Side-chain swaps in a nanobody against a Nocardioides winged helix-turn-helix protein

The target is a winged helix-turn-helix domain-containing protein from unclassified Nocardioides, possibly a single domain of it.

Target sequence: MIEVQDIRLDPVSRRTWRGSKEVVLSRKEFDLVQALMERAGRVVSRDELMREVWHTTFWTSSKTIDVHLGWVRRKLGDDSRHPRLITTIRGEGLRFETEDHSN

Starting nanobody, numbered sequentially along the chain: QVQLVETGGGLVQAGGSLRLSCAASGNISSFFNTGWYRQAPGKQRELVAAILISGRIDYADSVQGRFTISRDNAKNAVYLQMNSLTPEDTAVYFCNAQNIRITSSGSSNDYWGQGTQVTVSS

Here is the predicted structure of the unmutated complex.
């Protein structure tokens, strides 16, 4: 069980919660969230995510991650412009935040 | 509360080997990512190697194939075997334990050792 902020994720059962409410993620959405949450507070490069989640050292579109990230943000109640959970670090990658920085 | 103490640093010739050890004073096995970071003068602290709670291991590209991280849960210790050292590996090496069970209250603990100097001479 991995728990960061109000998000809980169980790699064994492949279940995810936002607070008390279960959230249904697709297989790749779950793998993306797990890869980021396991490395919470650390910037994870897009190349690293492609290797970890899509199991390839060759990728034909950077949009694959961005599309899944958009779906994940909506399902977890995050906002790309003022993120509390997943921050895009331009030129570097993605970071799952360990704390809510809204104040 | 976790306290981390690194040992095994020192001066070594290029091409040589060192083994770093990190002893923890608290249980780090089930809920902590554990690993090694390094910081060279004038550079940012960078990840060298980490063991995630899932058992997956991350290595920096610059050390892949030369360094090996391991953990002994019975001894509550983390090790870094460093082979084929070059002067570019010269840095202070820090042991890290990151608690990834962060509740909604924000009680996250990220523990660091004091660091051990590794100097690789040409």
């Amino acid at each position: 069980m991995i728990e960061v902020q109000d998000i809980r994720l169980d790699p064994v059962s492949r279940r995810t919660w936002r607070g008390s409410k279960e959230v249904v993620l697709s297989r790749k959405e779950f793998d993306l969230v797990q890869a980021l949450m396991e490395r919470a507070g650390r910037v994870v490069s897009r190349d690293e995510l492609m290797r970890e989640v899509w199991h390839t050292t060759f990728w034909t579109s950077s949009k694959t991650i961005d599309v899944h990230l958009g779906w994940v943000r909506r399902k977890l109640g995050d906002d790309s412009r003022h993120p509390r959970l997943i921050t895009t670090i331009r030129g570097e990658g993605l970071r799952f935040e360990t704390e809510d920085h809204s104040n | 509360q976790v306290q981390l103490v690194e040992t095994g640093g020192g001066l070594v010739q290029a091409g040589g080997s060192l083994r770093l050890s990190c002893a923890a004073s608290g249980n780090i096995s089930s809920f902590f990512n554990t690993g090694w970071y390094r910081q060279a003068p004038g550079k940012q602290r960078e990840l060298v190697a980490a063991i995630l709670i899932s058992g997956r291991i991350d290595y920096a590209d610059s050390v892949q194939g030369r360094f090996t991280i391991s953990r002994d849960n019975a001894k509550n210790a983390v090790y870094l075997q460093m082979n084929s050292l070059t002067p570019e590996d010269t840095a202070v090496y820090f042991c890290n334990a990151q608690n990834i069970r962060i509740t909604s209250s924000g009680s996250s603990n990220d523990y660091w050792g004091q660091g051990t100097q590794v100097t690789v001479s040409s």

All structures and outcomes here are computed predictions, and none comes from an assay.

1. In this binder, p.Ser104Ile is predicted to leave binding essentially unaltered. Ser104, in CDR3, forms a main-chain hydrogen bond with target Gln5, whereas isoleucine rests against target Asp6. One contact appears to offset the other, and the starting sequence remains the working design.

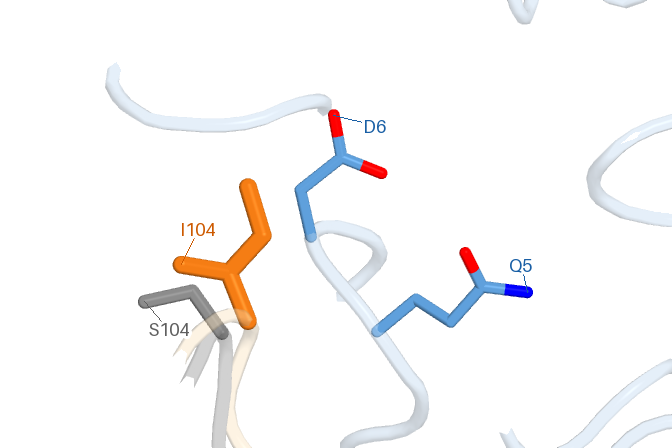
The p.Ser104Ile swap beside target Gln5 and Asp6, with the old side chain gray, the new one orange and target residues blue. Each close-up shows one of several predicted models, with close polar atoms joined by dashes; the text follows the consensus of the predictions, so the two can differ.

2. If p.Asp58Thr is introduced, binding is expected to weaken sharply. Asp58, in CDR2, forms salt bridges with target Arg39 and Arg42, despite the like charge of target Glu48 nearby. Neutral threonine cannot supply that pairing, which probably explains why no reliable binding mode emerges. Aspartate stays.

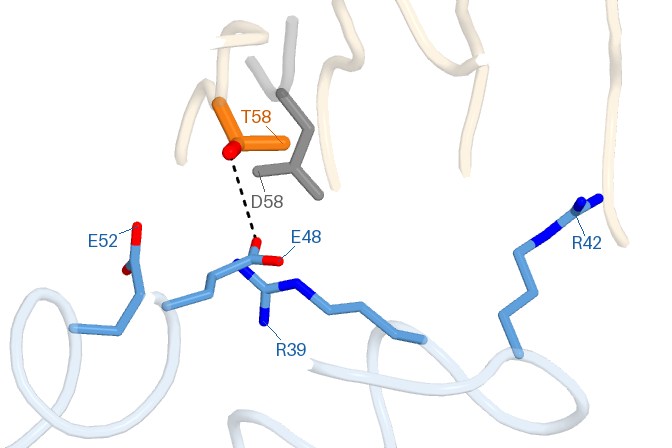
The p.Asp58Thr swap with target Arg39, Arg42, Glu48 and Glu52.

3. The swap p.Asp58Tyr yields a binder predicted to grip the target far less firmly than the working design. Aromatic rings can stack against arginine, but here the complex becomes too uncertain to describe. Tyrosine seems a poor substitute for the two salt bridges and is dropped.

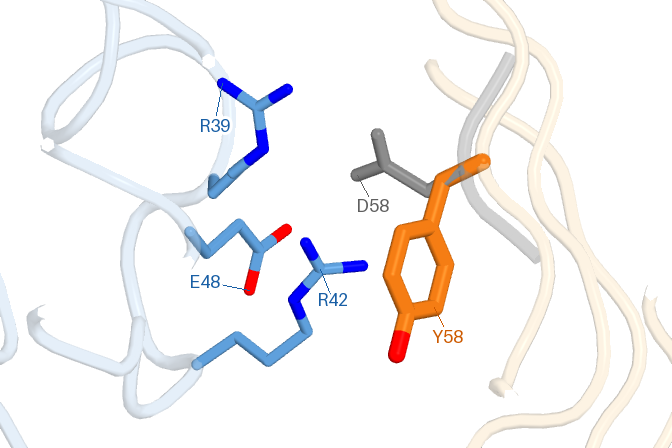
The p.Asp58Tyr variant laid onto the earlier pose, with target Arg39, Arg42 and Glu48.

4. Predicted binding after p.Ile102Leu is about the same. Ile102, in CDR3, hydrogen-bonds backbone to backbone with target Glu3 and nestles against target Val4 and Thr98. Leucine gives up that packing but keeps the Glu3 bond and adds another to the backbone of target Gln5, apparently an even trade. The working design keeps isoleucine.

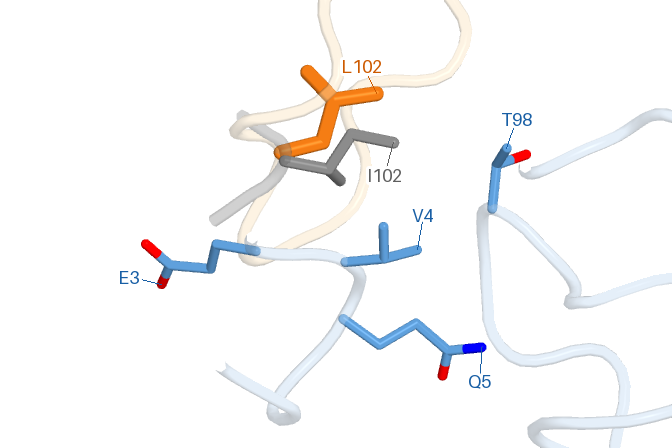
The p.Ile102Leu swap with target Glu3, Val4, Gln5 and Thr98.

5. With p.Leu52Tyr/p.Arg101Met in the binder, predicted affinity falls steeply. Leu52, in CDR2, lies against target Glu38 and Arg39, while Arg101, in CDR3, only grazes target Met1 and Glu3. The candidate has no dependable placement and is discarded. Tyrosine may crowd the target's helix, though neither swap is tested alone.

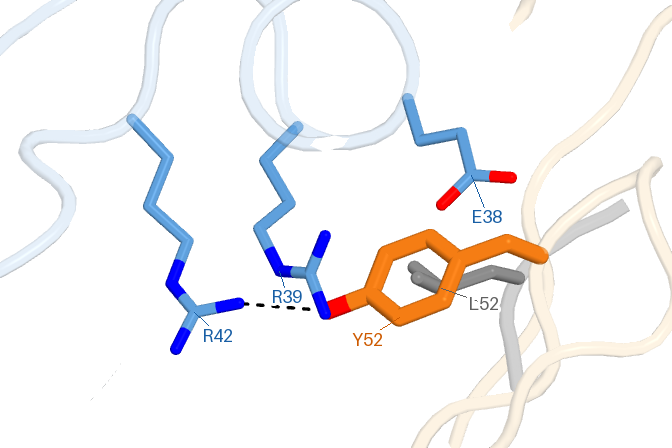
The p.Leu52Tyr swap with target Glu38, Arg39 and Arg42.

6. The swap p.Asp58Glu is strongly unfavorable for predicted binding. Glutamate preserves the charge that pairs with target Arg39 and Arg42, yet the binder finds no convincing position. Charge alone therefore seems insufficient: one extra methylene may misalign the carboxylate or bring it nearer target Glu48. Asp58 is retained.

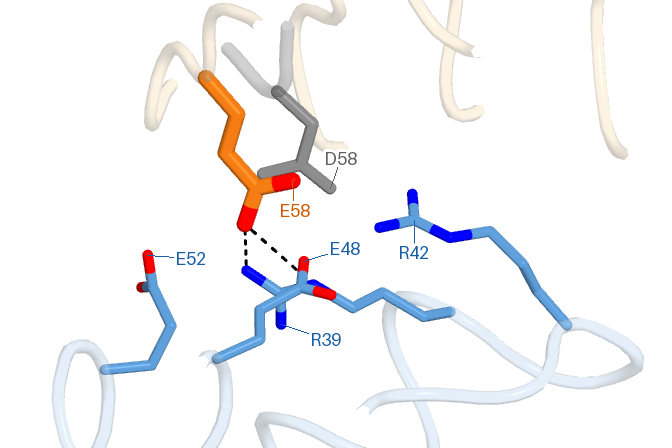
The p.Asp58Glu swap with target Arg39, Arg42, Glu48 and Glu52.

7. In this binder, p.Leu52Pro/p.Asp58Trp greatly reduces predicted binding. Proline restricts the CDR2 backbone where leucine meets target Glu38 and Arg39, and tryptophan removes the charge facing target Arg39 and Arg42. No trustworthy complex results, and the pair is rejected. Losing Asp58 could be enough, but proline's share is unknown.

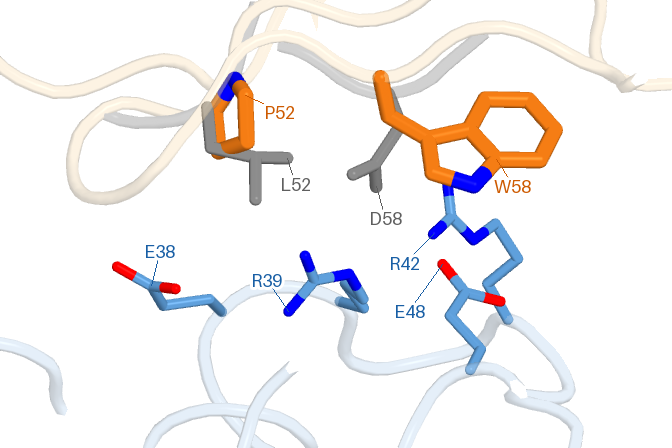
The p.Leu52Pro/p.Asp58Trp variant laid onto the earlier pose, with target Glu38, Arg39, Arg42 and Glu48.

8. If p.Gly106Arg is introduced, binding is expected to improve. Gly106, in CDR3, merely brushes target Glu99, and arginine finds no lasting partner. Elsewhere, binder Thr103 settles against target Glu3, while binder Ser104 loses its bond to target Gln5. A change in loop shape or general attraction to the acidic target is plausible, but the contacts leave the cause open. This candidate becomes the working design.

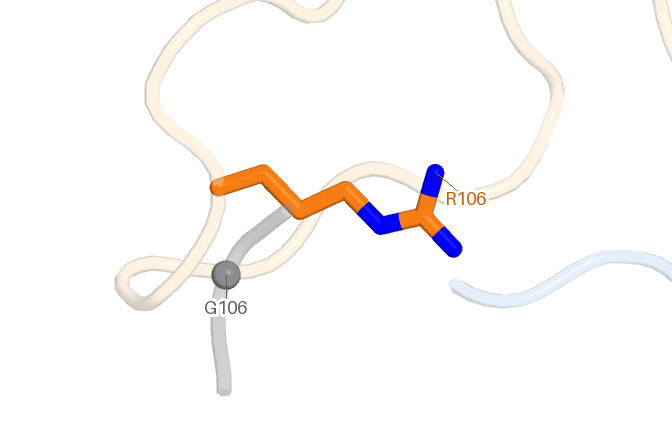
The p.Gly106Arg swap, with the old binder laid onto the new pose and no target residue close enough to draw.

9. The pair p.Arg56Gly/p.Ile102Val yields a binder predicted to hold the target less firmly. In the working design, CDR2's Arg56 forms salt bridges with target Glu38 and Glu52, both lost with glycine. Ile102 now bonds to the backbone of target Glu3 and Gln5 and packs against Val4 and Thr98, whereas valine scarcely reaches Glu3. Either loss could account for the decline, and neither swap is kept.

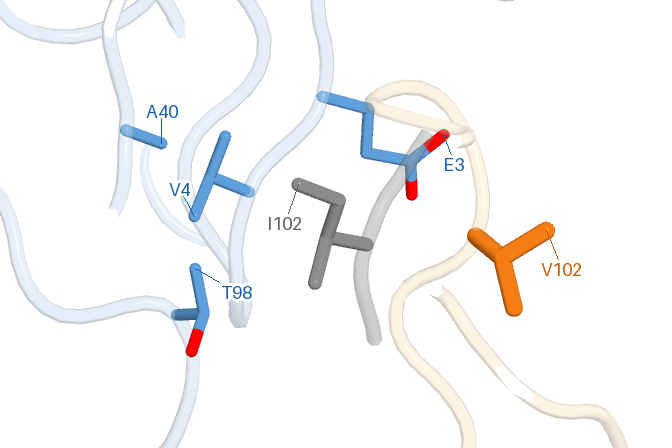
The p.Ile102Val swap with target Glu3, Val4, Ala40 and Thr98.

10. Predicted binding after p.Ile53Val/p.Arg101His is stronger. Shortening Ile53 in CDR2 removes its contact with target Ile2, which binder Ile100 also releases. His101, replacing a loosely engaged arginine, hydrogen-bonds to the backbone of target Met1 and leans on target Glu3. The compact polar ring may suit this end of the target chain, but the two effects cannot be separated. Both swaps enter the working design.

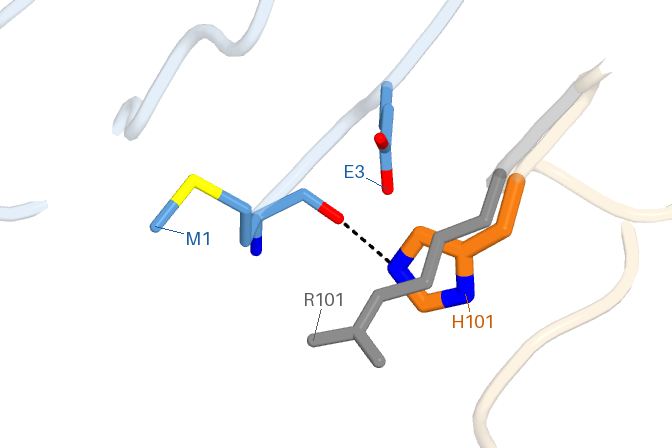
The p.Arg101His swap with target Met1 and Glu3.

11. With p.Arg56Lys in the binder, predicted affinity rises. Arg56 at this stage pairs with target Glu52 but sits close to the positive charge of target Arg39. Lysine bridges both target Glu38 and Glu52 without that close approach. Its smaller charged group probably fits better among these mixed charges, and it is carried forward.

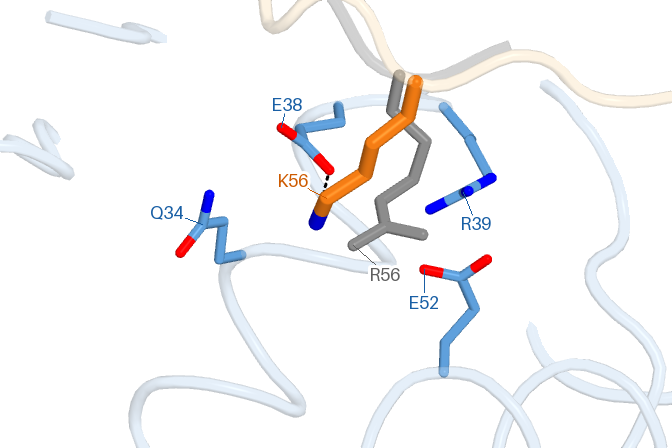
The p.Arg56Lys swap with target Gln34, Glu38, Arg39 and Glu52.

12. The swap p.Phe32Tyr is unfavorable for predicted binding. Neither ring at this CDR1 position has a persistent contact with the target, so the interface offers no explanation. The added hydroxyl may disturb the binder's own loop packing. Phenylalanine stays.

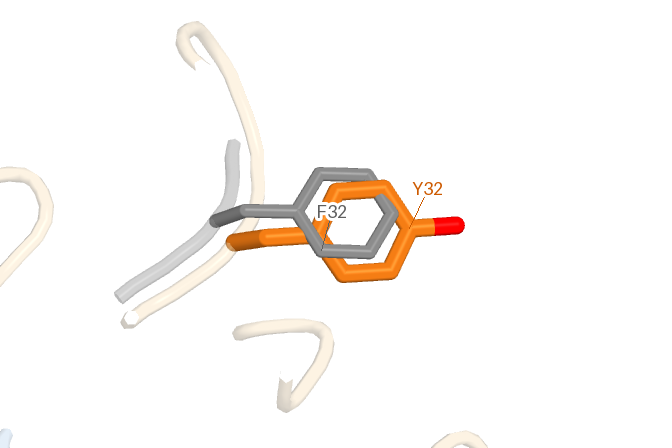
The p.Phe32Tyr swap, with no target residue close enough to draw.

13. In this binder, p.Asn99Thr lowers predicted binding substantially. Neither residue at this CDR3 position steadily engages the target, although binder Leu52 loses its packing against target Glu38. The effect is presumably indirect, perhaps because branched threonine supports a different loop shape. The working design keeps Asn99.

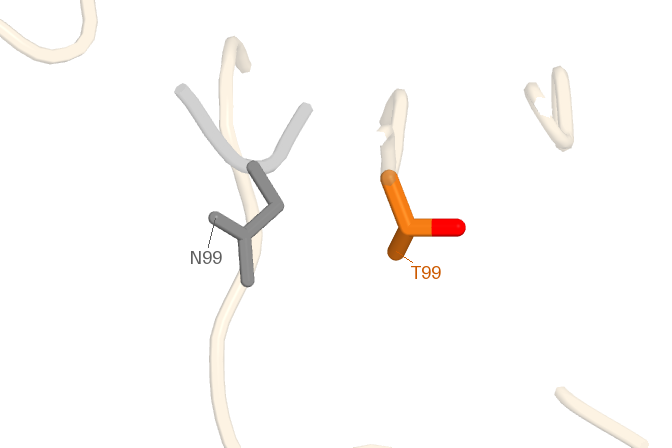
The p.Asn99Thr swap, with no target residue close enough to draw.

14. If p.Gln98Gly/p.Thr103Val is introduced, binding is expected to weaken greatly. In CDR3, glycine removes Gln98's hydrogen bond to the backbone of target Ala40, and valine only skims target Glu3, where threonine packs. The binder shifts: its Lys56 gains packing against target Glu38, but its Ile100 loses a main-chain bond to Glu3. Either polar side chain may help position the loop, and both are retained.

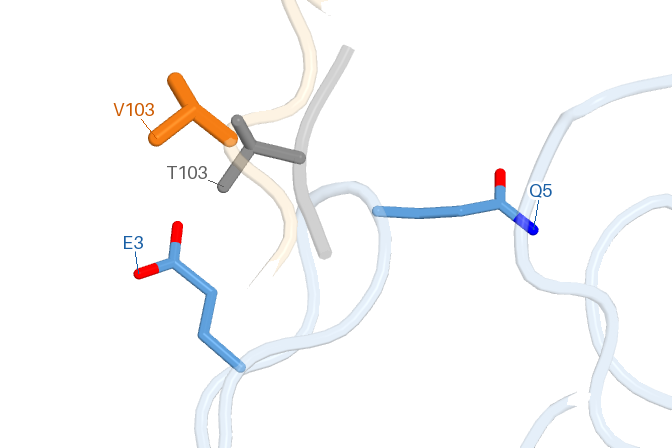
The p.Thr103Val swap with target Glu3 and Gln5.

15. The swap p.Ile102Gly yields a binder with a looser predicted grip. Packing against target Val4 and Thr98 disappears along with the backbone bonds to target Glu3 and Gln5, leaving only a faint contact with Glu3. Binder Leu52 and Thr103 also lose their packing on target Glu38 and Glu3, respectively. Since leucine is tolerated here, a sizeable aliphatic side chain probably steadies the backbone pairing. Ile102 stays.

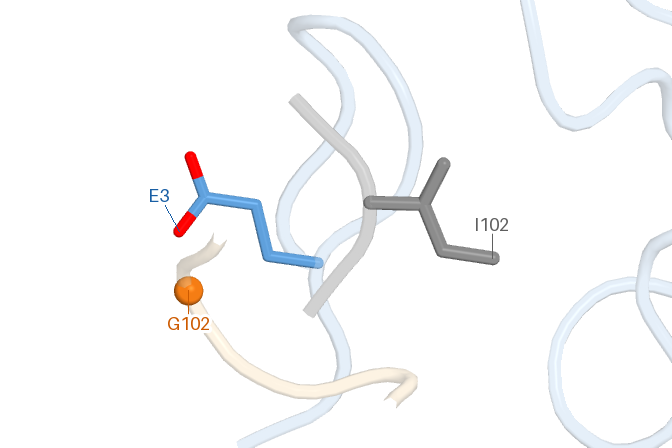
The p.Ile102Gly swap near target Glu3, with the old binder laid onto the new pose.

16. Predicted binding after p.Asp58Tyr, now made in the updated working design, is far weaker. Without the salt bridges to target Arg39 and Arg42, the binder again lacks a credible placement. The gains elsewhere apparently cannot replace this anchor, so aspartate remains.

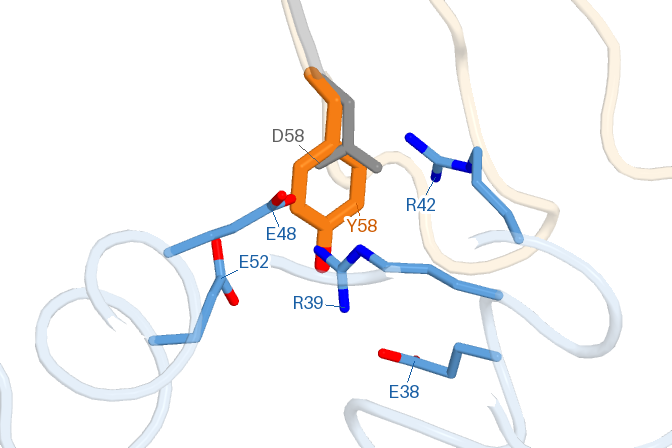
The p.Asp58Tyr variant laid onto the earlier pose, with target Glu38, Arg39, Arg42, Glu48 and Glu52.

17. With p.Ile100Val/p.His101Tyr in the binder, predicted affinity drops sharply. His101 by now only grazes target Met1 and Glu3, and tyrosine packs against Met1 and Ile2. However, Val100 lacks isoleucine's backbone bond to target Glu3, binder Ile102 loses both of its backbone bonds, and binder Leu52 leaves target Glu38. The new packing seems poor compensation for the lost strand pairing, whichever swap is responsible. Neither is adopted.

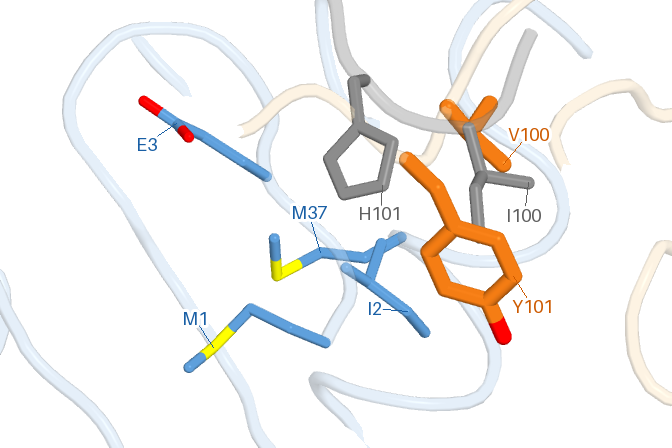
The p.Ile100Val/p.His101Tyr swaps with target Met1, Ile2, Glu3 and Met37.

18. The pair p.Ile102Val/p.Thr103Asp is unfavorable for predicted binding. Val102 keeps the backbone bond to target Glu3 but loses the one to Gln5, along with the packing against Val4 and Thr98. Asp103 places a negative charge beside target Glu3, where threonine had packed. Binder Ile100 regains contact with target Ile2, but repulsion, lost contacts or both probably outweigh this. The working design is unchanged.

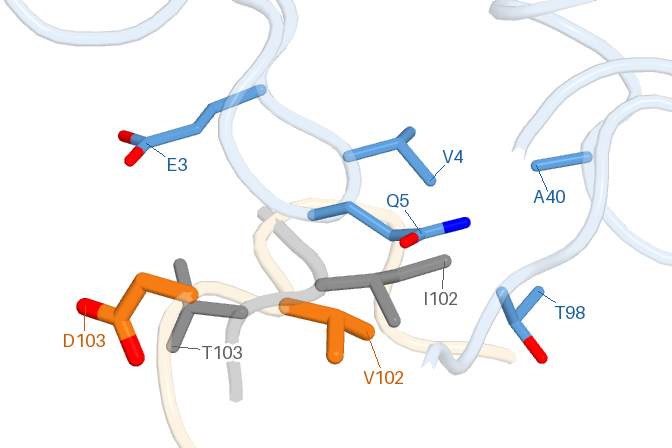
The p.Ile102Val/p.Thr103Asp swaps with target Glu3, Val4, Gln5, Ala40 and Thr98.

The best design overall is candidate 11, carrying p.Ile53Val/p.Arg56Lys/p.Arg101His/p.Gly106Arg. It is predicted to bind far better than the starting nanobody, with moderate confidence in the modelled interface.

Final sequence: QVQLVETGGGLVQAGGSLRLSCAASGNISSFFNTGWYRQAPGKQRELVAAILVSGKIDYADSVQGRFTISRDNAKNAVYLQMNSLTPEDTAVYFCNAQNIHITSSRSSNDYWGQGTQVTVSS

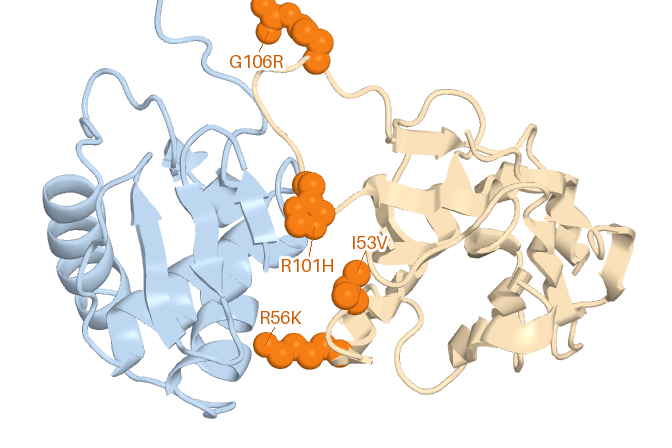
The whole final complex, with the target pale blue, the binder pale orange and side chains that differ from the start shown as orange spheres.

The predictions favor a binder that engages two surfaces. At the target's charged helical face, they favor aspartate at binder position 58, facing target Arg39 and Arg42, and lysine at 56, between target Glu38 and Glu52. Binder Leu52 and framework Leu47 supply packing, while binder Asn33, Ser54 and Gln98 add hydrogen bonds to target Glu38 and Ala40. Of these supporting residues, Leu52 and Gln98 are varied only in pairs and the others not at all.

Along the target's N-terminal strand, the predictions favor main-chain pairing of binder Ile100 and Ile102 with target Glu3 and Gln5, a large aliphatic side chain at 102, and uncharged threonine at 103. Binder Arg106 helps without a steady contact, as do Val53 and His101 taken together. The computed outcomes argue against replacing Asp58, even with glutamate, against shrinking residue 102, and, less certainly, against an acid beside target Glu3. They also favor keeping binder Phe32 and Asn99, which matter despite having no lasting contact with the target.